The target is small ubiquitin-related modifier 3-like from Rhopalosiphum, and the binder is a 118-residue nanobody. Residues are numbered sequentially along each chain, not by an antibody scheme. All structures and effects on binding are computed rather than measured.

Target sequence: MENILNWRHILRSLRNKKVPSEQITLKVLGQDNRVMQFKIGKITQLSKMMSAYCENTGIAYNSVRFRFDGQPVNTIDTPASLKLKEGDIIEVFQQQTGG

Starting design: QVQLVESGGGLVQAGGSLRLSCAASRSTYSVEDVGWYRQAPGKQRELVADIGPNGITMYADSVKGRFTIARDNAKNTAYLQMNSLKPEDTAVYYCNADIDVDVILQLWGQGTQVTVSS

Backbone model:
Amino acid sequence: MENILNWRHILRSLRNKKVPSEQITLKVLGQDNRVMQFKIGKITQLSKMMSAYCENTGIAYNSVRFRFDGQPVNTIDTPASLKLKEGDIIEVFQQQTGG
Amino acid sequence: QVQLVESGGGLVQAGGSLRLSCAASRSTYSVEDVGWYRQAPGKQRELVADIGPNGITMYADSVKGRFTIARDNAKNTAYLQMNSLKPEDTAVYYCNADIDVDVILQLWGQGTQVTVSS
């Protein structure tokens, strides 16, 4: 299962004449155990992925926070800055609000 | 919210044909790569066919010459024409697509059952 998803990424990149090392696949895991997958450039800000996740799930961006390996993902972080690898998981948590 | 909706599955006798469709629910997003995967009971999900935005295709060896993947970009829809079906083609068929939403969102459909009787 994991190898077929990685193989697909490589083959689609080669077919489309893209450099495979410029993008990676990340998994975003919600508290409902749903997983959404994104391809993102290694120097693209992760805030783009986090905003796309919220828009596609109907969740308000300011109602959640994202973490990798227990650490907050900041708006300026990139896959490169966090040294993310193919298939890494970003977890989504409800932000505690007084609101 | 963008979703992939598969249709066209069903029961067919060996030697018959089916045409699967995979439609994206929001036409305002660009659909990049789209493909079909299948999973039979007790087996791992496997690639069947994949097509890129420029129309270049890939097929599993087991379906070459029998299945054809195509896309209609105006309708944000991909098709899998399945001819000369065999009992071994029995599986749940899943659509998978890369959707450009400022990043690439990878989506799976919920699956459509194809059953080929002998």
């Amino acid at each position: 299962m994991e190898n077929i998803l990685n193989w697909r990424h490589i083959l689609r990149s080669l077919r489309n004449k893209k450099v495979p090392s410029e993008q990676i696949t990340l998994k975003v895991l919600g508290q409902d155990n749903r997983v959404m997958q994104f391809k993102i450039g290694k120097i693209t800000q992760l805030s783009k992925m986090m905003s796309a996740y919220c828009e596609n799930t109907g969740i308000a961006y300011n109602s959640v926070r994202f973490r990798f390996d227990g650490q907050p993902v900041n708006t300026i972080d990139t896959p490169a800055s966090l040294k993310l690898k193919e298939g890494d998981i970003i977890e989504v948590f409800q932000q505690q609000t007084g609101g | 919210q963008v979703q992939l909706v598969e249709s066209g599955g069903g029961l067919v006798q060996a030697g018959g044909s089916l045409r699967l469709s995979c439609a994206a629910s929001r036409s305002t997003y660009s659909v990049e790569d789209v493909g079909w995967y299948r999973q039979a009971p007790g087996k791992q999900r496997e690639l069947v066919a994949d097509i890129g935005p420029n129309g270049i295709t890939m097929y599993a060896d087991s379906v070459k010459g029998r299945f054809t993947i195509a896309r209609d970009n105006a309708k944000n829809t991909a098709y899998l024409q399945m001819n000369s079906l065999k009992p071994e083609d029995t599986a749940v068929y899943y659509c998978n697509a890369d959707i450009d939403v400022d990043v690439i969102l990878q989506l799976w459909g919920q699956g459509t059952q194809v059953t080929v009787s002998s």

The nanobody's CDR3 runs along a target strand, with I104 and Q106 forming backbone hydrogen bonds to target K39 and Q37. Binder V103 and L105 lie on either side of the I104 anchor, and both contact target F38. Binder D33, D50 and D98 form salt bridges with a basic surface comprising target R12, R15 and K39. This design is the first baseline.

## Variant 1: G35->S

The predicted call for G35->S in CDR1 is no change in binding. Glycine only grazes target R12, and serine makes no steady contact. Binder D33 and Y37 lose some packing at no evident cost, and G35 stays.

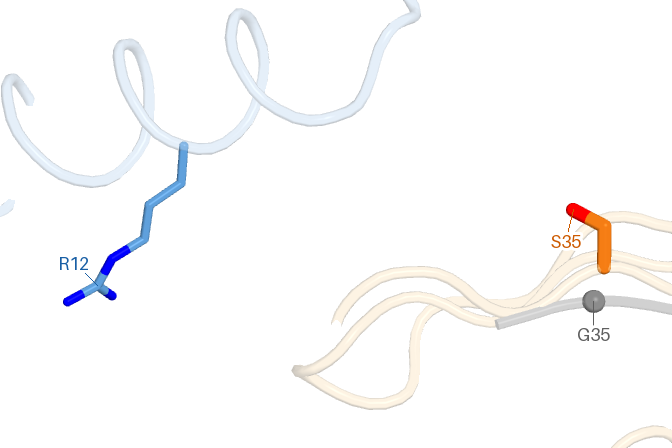
G35->S near target R12, with the old side chain gray, the new one orange and target residues blue. These views use one predicted model apiece and draw its polar contacts as dashes; the text goes by what most predictions agree on, which may be fewer bonds.

## Variant 2: I51->E

I51->E in CDR2 is likely a setback. Isoleucine scarcely reaches target R15, while glutamate gains a hydrogen bond to target R12 involving the backbone, but no salt bridge. The pose shifts, and binder D33, Y37 and M58 each lose a contact, which may outweigh the gain. I51 stays.

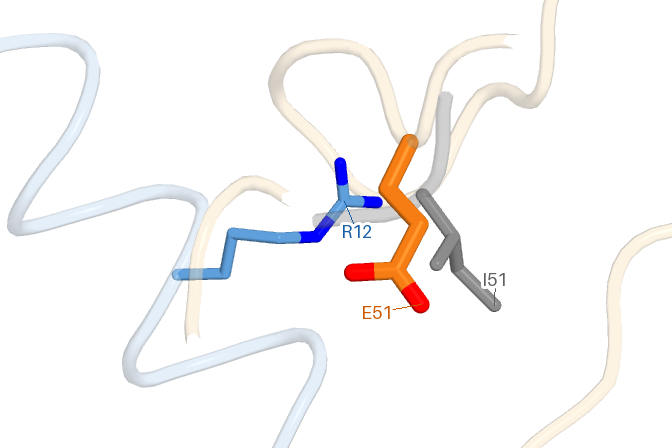
I51->E and target R12, with the old binder laid onto the new pose.

## Variant 3: L105->K

What L105->K does to predicted binding is reduce it sharply. This CDR3 leucine rests against target M36, F38 and N56, and with lysine the complex cannot be modelled reliably. A charge is presumably costly on this largely nonpolar patch. L105 stays.

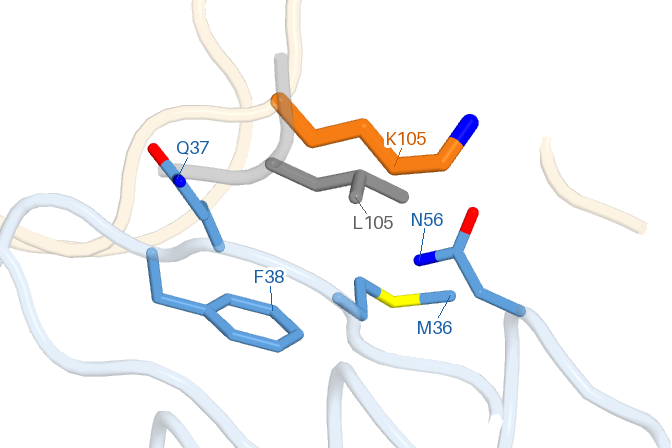
L105->K with target M36, Q37, F38 and N56.

## Variant 4: Q106->V

Introducing Q106->V yields a predicted improvement in binding. Both residues pair with the backbone of target Q37 and lie against target Q37 and K39, so the contacts do not explain the gain. Valine's preference for extended strands may help. Although binder D50 loses a hydrogen bond to target R15, this variant becomes the baseline.

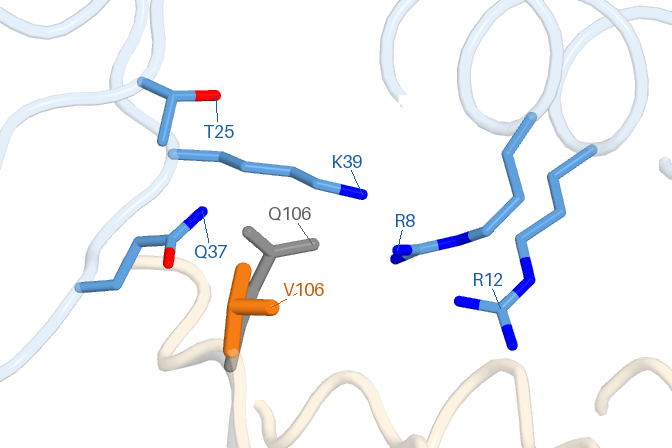
Q106->V with target R8, R12, T25, Q37 and K39.

## Variant 5: I104->W

For I104->W, the prediction is essentially unchanged binding. Tryptophan keeps the packing and backbone bond with target K39 and also reaches target P20. The position evidently has room for bulk, but neither this contact nor those gained elsewhere brings a benefit. I104 stays.

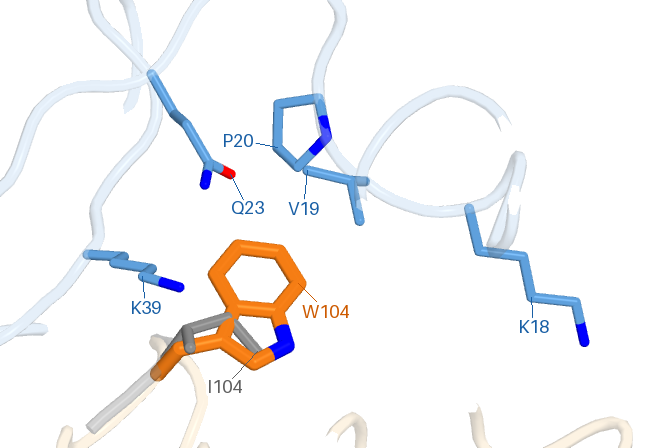
I104->W with target K18, V19, P20, Q23 and K39.

## Variant 6: V103->S

V103->S is likely a major setback. Valine nestles among target F38, I40, K48 and M49, whereas serine only brushes target F38, K39 and K48. The small polar side chain probably leaves a hydrophobic pocket underfilled. V103 stays.

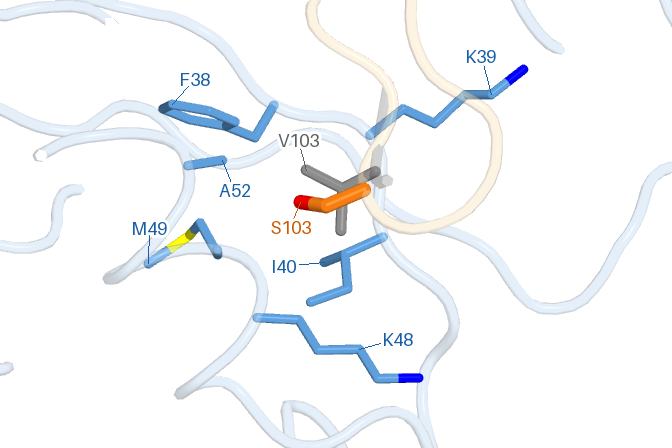
V103->S with target F38, K39, I40, K48, M49 and A52.

## Variant 7: P53->M and L105->Y

Together, P53->M and L105->Y greatly reduce predicted binding relative to the baseline. Binder P53 in CDR2 has no steady contact, L105 covers target M36 and F38, and the variant yields no reliable pose. Tyrosine's hydroxyl may suit that patch poorly, or replacing proline may reshape CDR2. Neither mutation is kept.

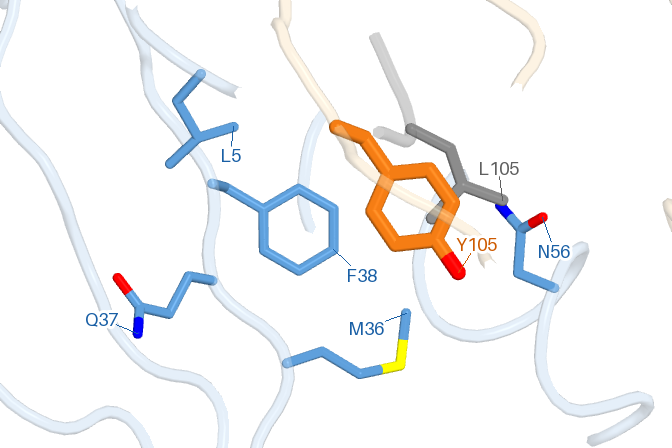
L105->Y with target L5, M36, Q37, F38 and N56.

## Variant 8: G52->S and V101->F

Introducing G52->S and V101->F gives a predicted gain in binding. Binder position 52 remains at the margin, near target R15. Where V101 merely grazes target F38 and A52, phenylalanine lies against A52, E55 and N56 on a target helix. The pose shifts, with binder E32 gaining a salt bridge to target R15 and binder D50 losing one to target R12. The ring's broader coverage is a plausible cause, though it is not tested alone. Both mutations enter the baseline.

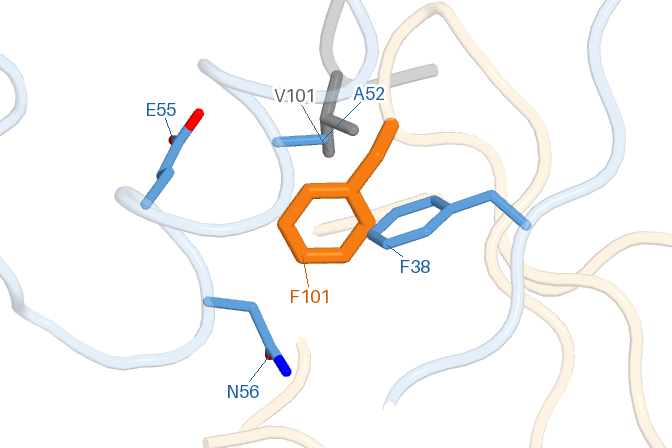
V101->F with target F38, A52, E55 and N56.

## Variant 9: Y29->H

The predicted call for Y29->H in CDR1 is enhanced binding. Histidine, like tyrosine, packs against target E55 and hydrogen-bonds to it, leaving the gain unexplained by contacts. A smaller ring that can carry some positive charge may suit the glutamate better. H29 is carried forward.

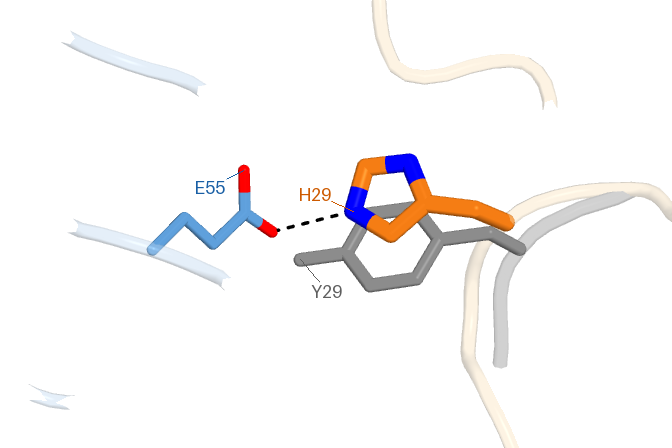
Y29->H with target E55.

## Variant 10: D33->W and V103->F

Combining D33->W with V103->F is likely a severe setback. In the baseline, D33 touches target R8 and forms a salt bridge with target R12, while V103 occupies the pocket beside target F38. No dependable pose emerges for the variant. Either large ring could crowd its site, and both mutations are dropped.

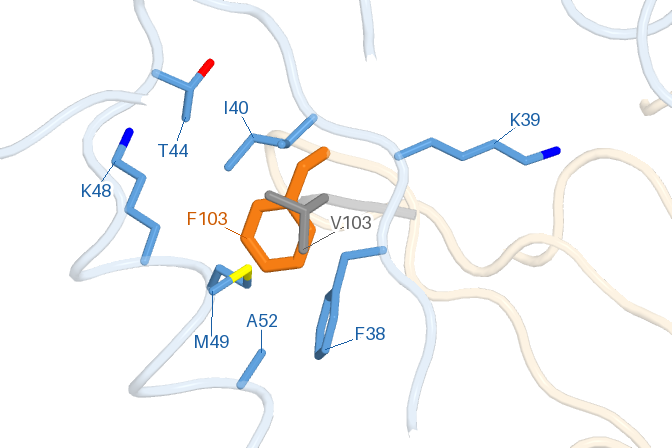
V103->F with target F38, K39, I40, T44, K48, M49 and A52.

## Variant 11: D33->N and D98->E

The effect of D33->N with D98->E is to improve predicted binding over the baseline. N33 still touches target R8 but gives up the salt bridge to target R12. E98 also loses its bridge to R12, while keeping those to target R8 and K39 and now packing against both. Glutamate's extra length may fit these long side chains better, although the two mutations cannot be separated. Binder I56 gains contact with target W7, and the variant becomes the baseline.

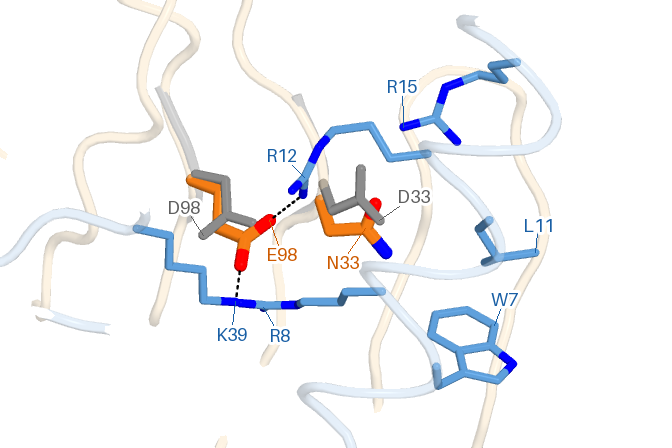
D98->E and D33->N with target W7, R8, L11, R12, R15 and K39.

## Variant 12: S52->N and F101->L

Introducing S52->N and F101->L produces a steep decline in predicted binding. Position 52 loses its faint contact with target L11 and R15, and L101 reaches target A52 but no longer E55 or N56. Binder Y37, L47 and D50 also disengage from target I4. Reduced helix coverage may contribute, but so may the asparagine. Neither is kept.

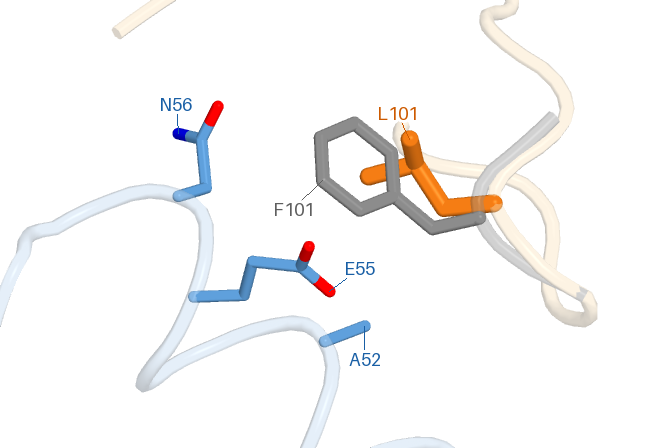
F101->L with target A52, E55 and N56.

## Variant 13: E98->Y

For E98->Y, the prediction is reduced binding. Tyrosine still lies against target R8 and K39 but cannot form salt bridges, and binder contacts with target I4 and L11 are lost elsewhere. This suggests that packing alone does not replace the negative charge. E98 stays.

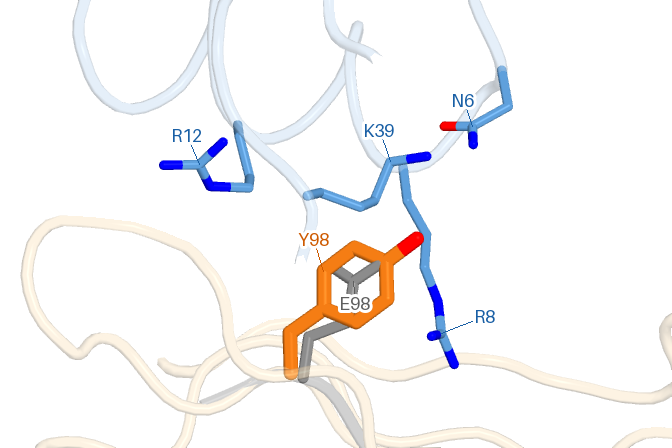
E98->Y with target N6, R8, R12 and K39.

## Variant 14: I56->S

I56->S in CDR2 is likely a wash. Isoleucine rests on target W7 and L11, whereas serine has no lasting contact. This hydrophobic contact therefore appears dispensable. I56 stays.

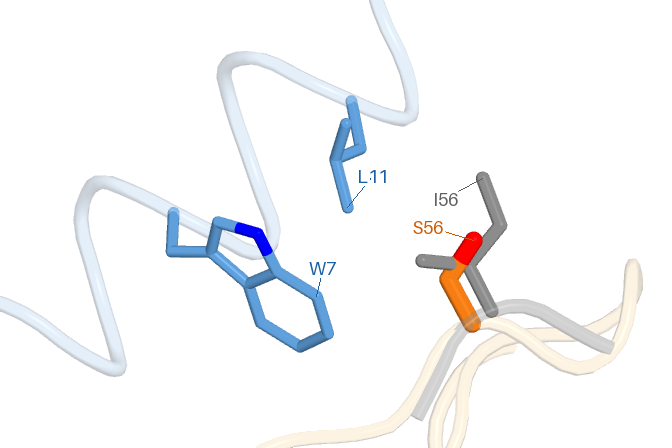
I56->S with target W7 and L11.

## Variant 15: D102->E

What D102->E does to predicted binding is essentially nothing. Both acids pack against target K48 and form a salt bridge with it, the flexible lysine presumably accommodating either length. D102 stays.

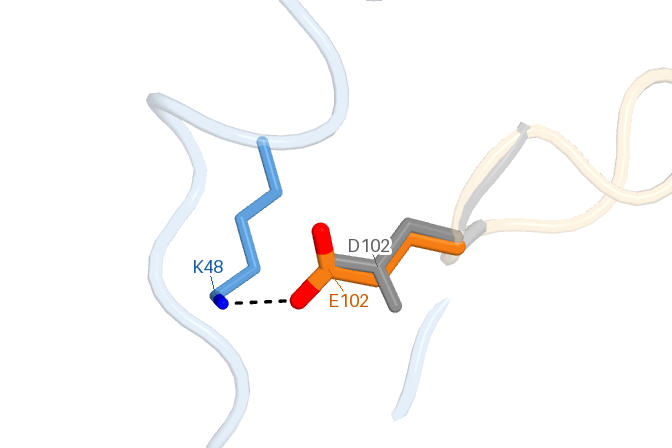
D102->E with target K48.

## Variant 16: F101->I and D102->F

Introducing F101->I and D102->F brings a predicted decline in binding. I101 keeps target A52 and E55 but loses N56. F102 trades the salt bridge to target K48 for packing on target K48, S51, A52 and E55. A ring at 102 apparently does not make up for what the pair removes, and neither mutation is kept.

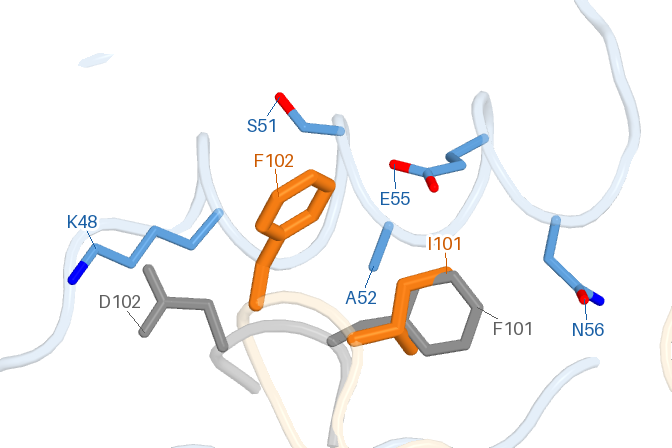
F101->I and D102->F with target K48, S51, A52, E55 and N56.

## Variant 17: I56->F and I104->P

The predicted call for I56->F with I104->P is weaker binding. F56 loses contact with target W7 and L11. P104 retains packing and a backbone bond with target K39 but no longer touches target R12. Since I56->S sheds the same W7 and L11 contacts harmlessly, proline in the paired strand is the likelier cause, though this is not isolated. Both are dropped.

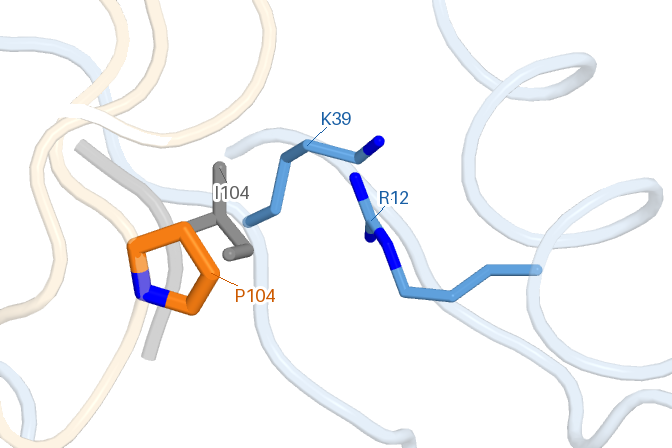
I104->P with target R12 and K39.

## Variant 18: D102->G

D102->G is likely neutral for binding. Glycine gives up both the packing and the salt bridge with target K48, which suggests that this pairing contributes little. It also points toward the F101 replacement or the added bulk at 102 as the problem in variant 16. D102 stays.

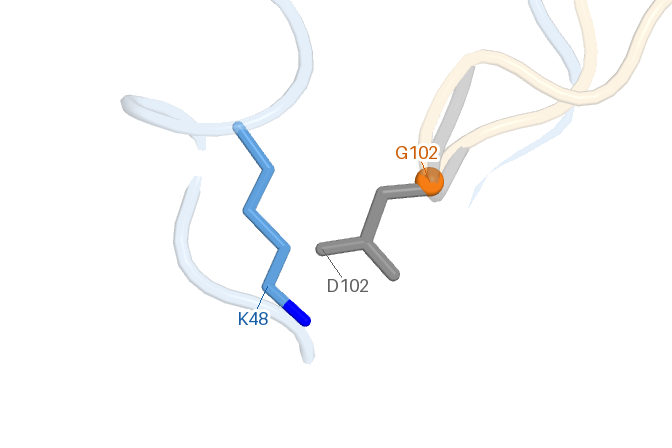
D102->G with target K48.

## Variant 19: L105->F and V106->I

Relative to the baseline, L105->F with V106->I leaves predicted binding about the same. F105 keeps target M36 and F38 and adds N56, while I106 reproduces valine's contacts with target Q37 and K39. Larger nonpolar residues seem tolerated here, at least together. The baseline is retained.

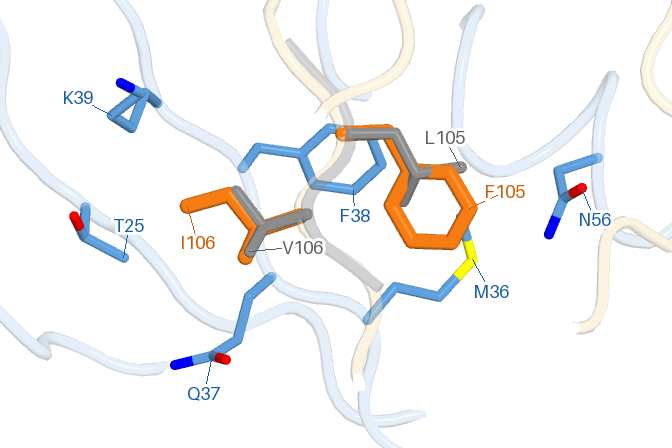
L105->F and V106->I with target T25, M36, Q37, F38, K39 and N56.

## Final design

The best design is variant 11, which carries Y29->H, D33->N, G52->S, D98->E, V101->F and Q106->V. Its interface is modelled with confidence, and it is predicted to bind far better than the starting design.

Final sequence: QVQLVESGGGLVQAGGSLRLSCAASRSTHSVENVGWYRQAPGKQRELVADISPNGITMYADSVKGRFTIARDNAKNTAYLQMNSLKPEDTAVYYCNAEIDFDVILVLWGQGTQVTVSS

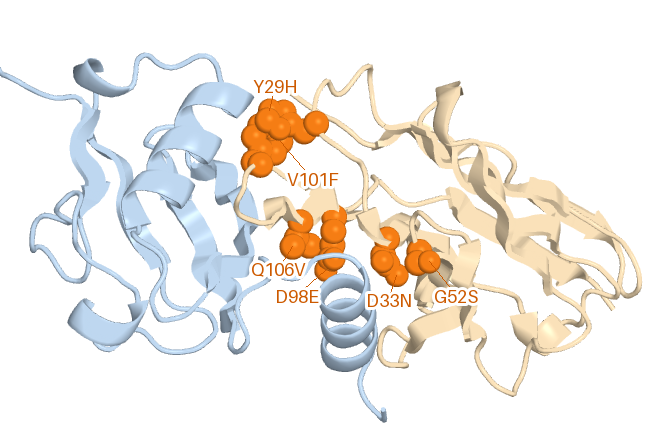
The final complex, with the target pale blue, the binder pale orange and side chains that differ from the start as orange spheres.

## What the target wants

The predictions favor a CDR3 that pairs with the target backbone at Q37 and K39 through binder positions 106 and 104, with valine preferred to glutamine at 106. They favor a compact hydrophobic residue at binder 103 for the pocket of target F38, I40, K48 and M49, and a nonpolar residue at binder 105 over target M36 and F38. An acid at binder 98 suits target R8 and K39, and histidine at binder 29 suits target E55. Phenylalanine at binder 101 appears to suit target A52, E55 and N56, although that evidence comes only from paired mutations.

The predictions disfavor serine at binder 103, lysine at 105, glutamate at 51 and tyrosine at 98. Phenylalanine at 103, tryptophan at 33, tyrosine at 105, proline at 104 and aliphatic replacements for F101 are suspect, but each is seen only alongside another mutation. Binder positions 56 and 102 can lose their contacts with little predicted effect.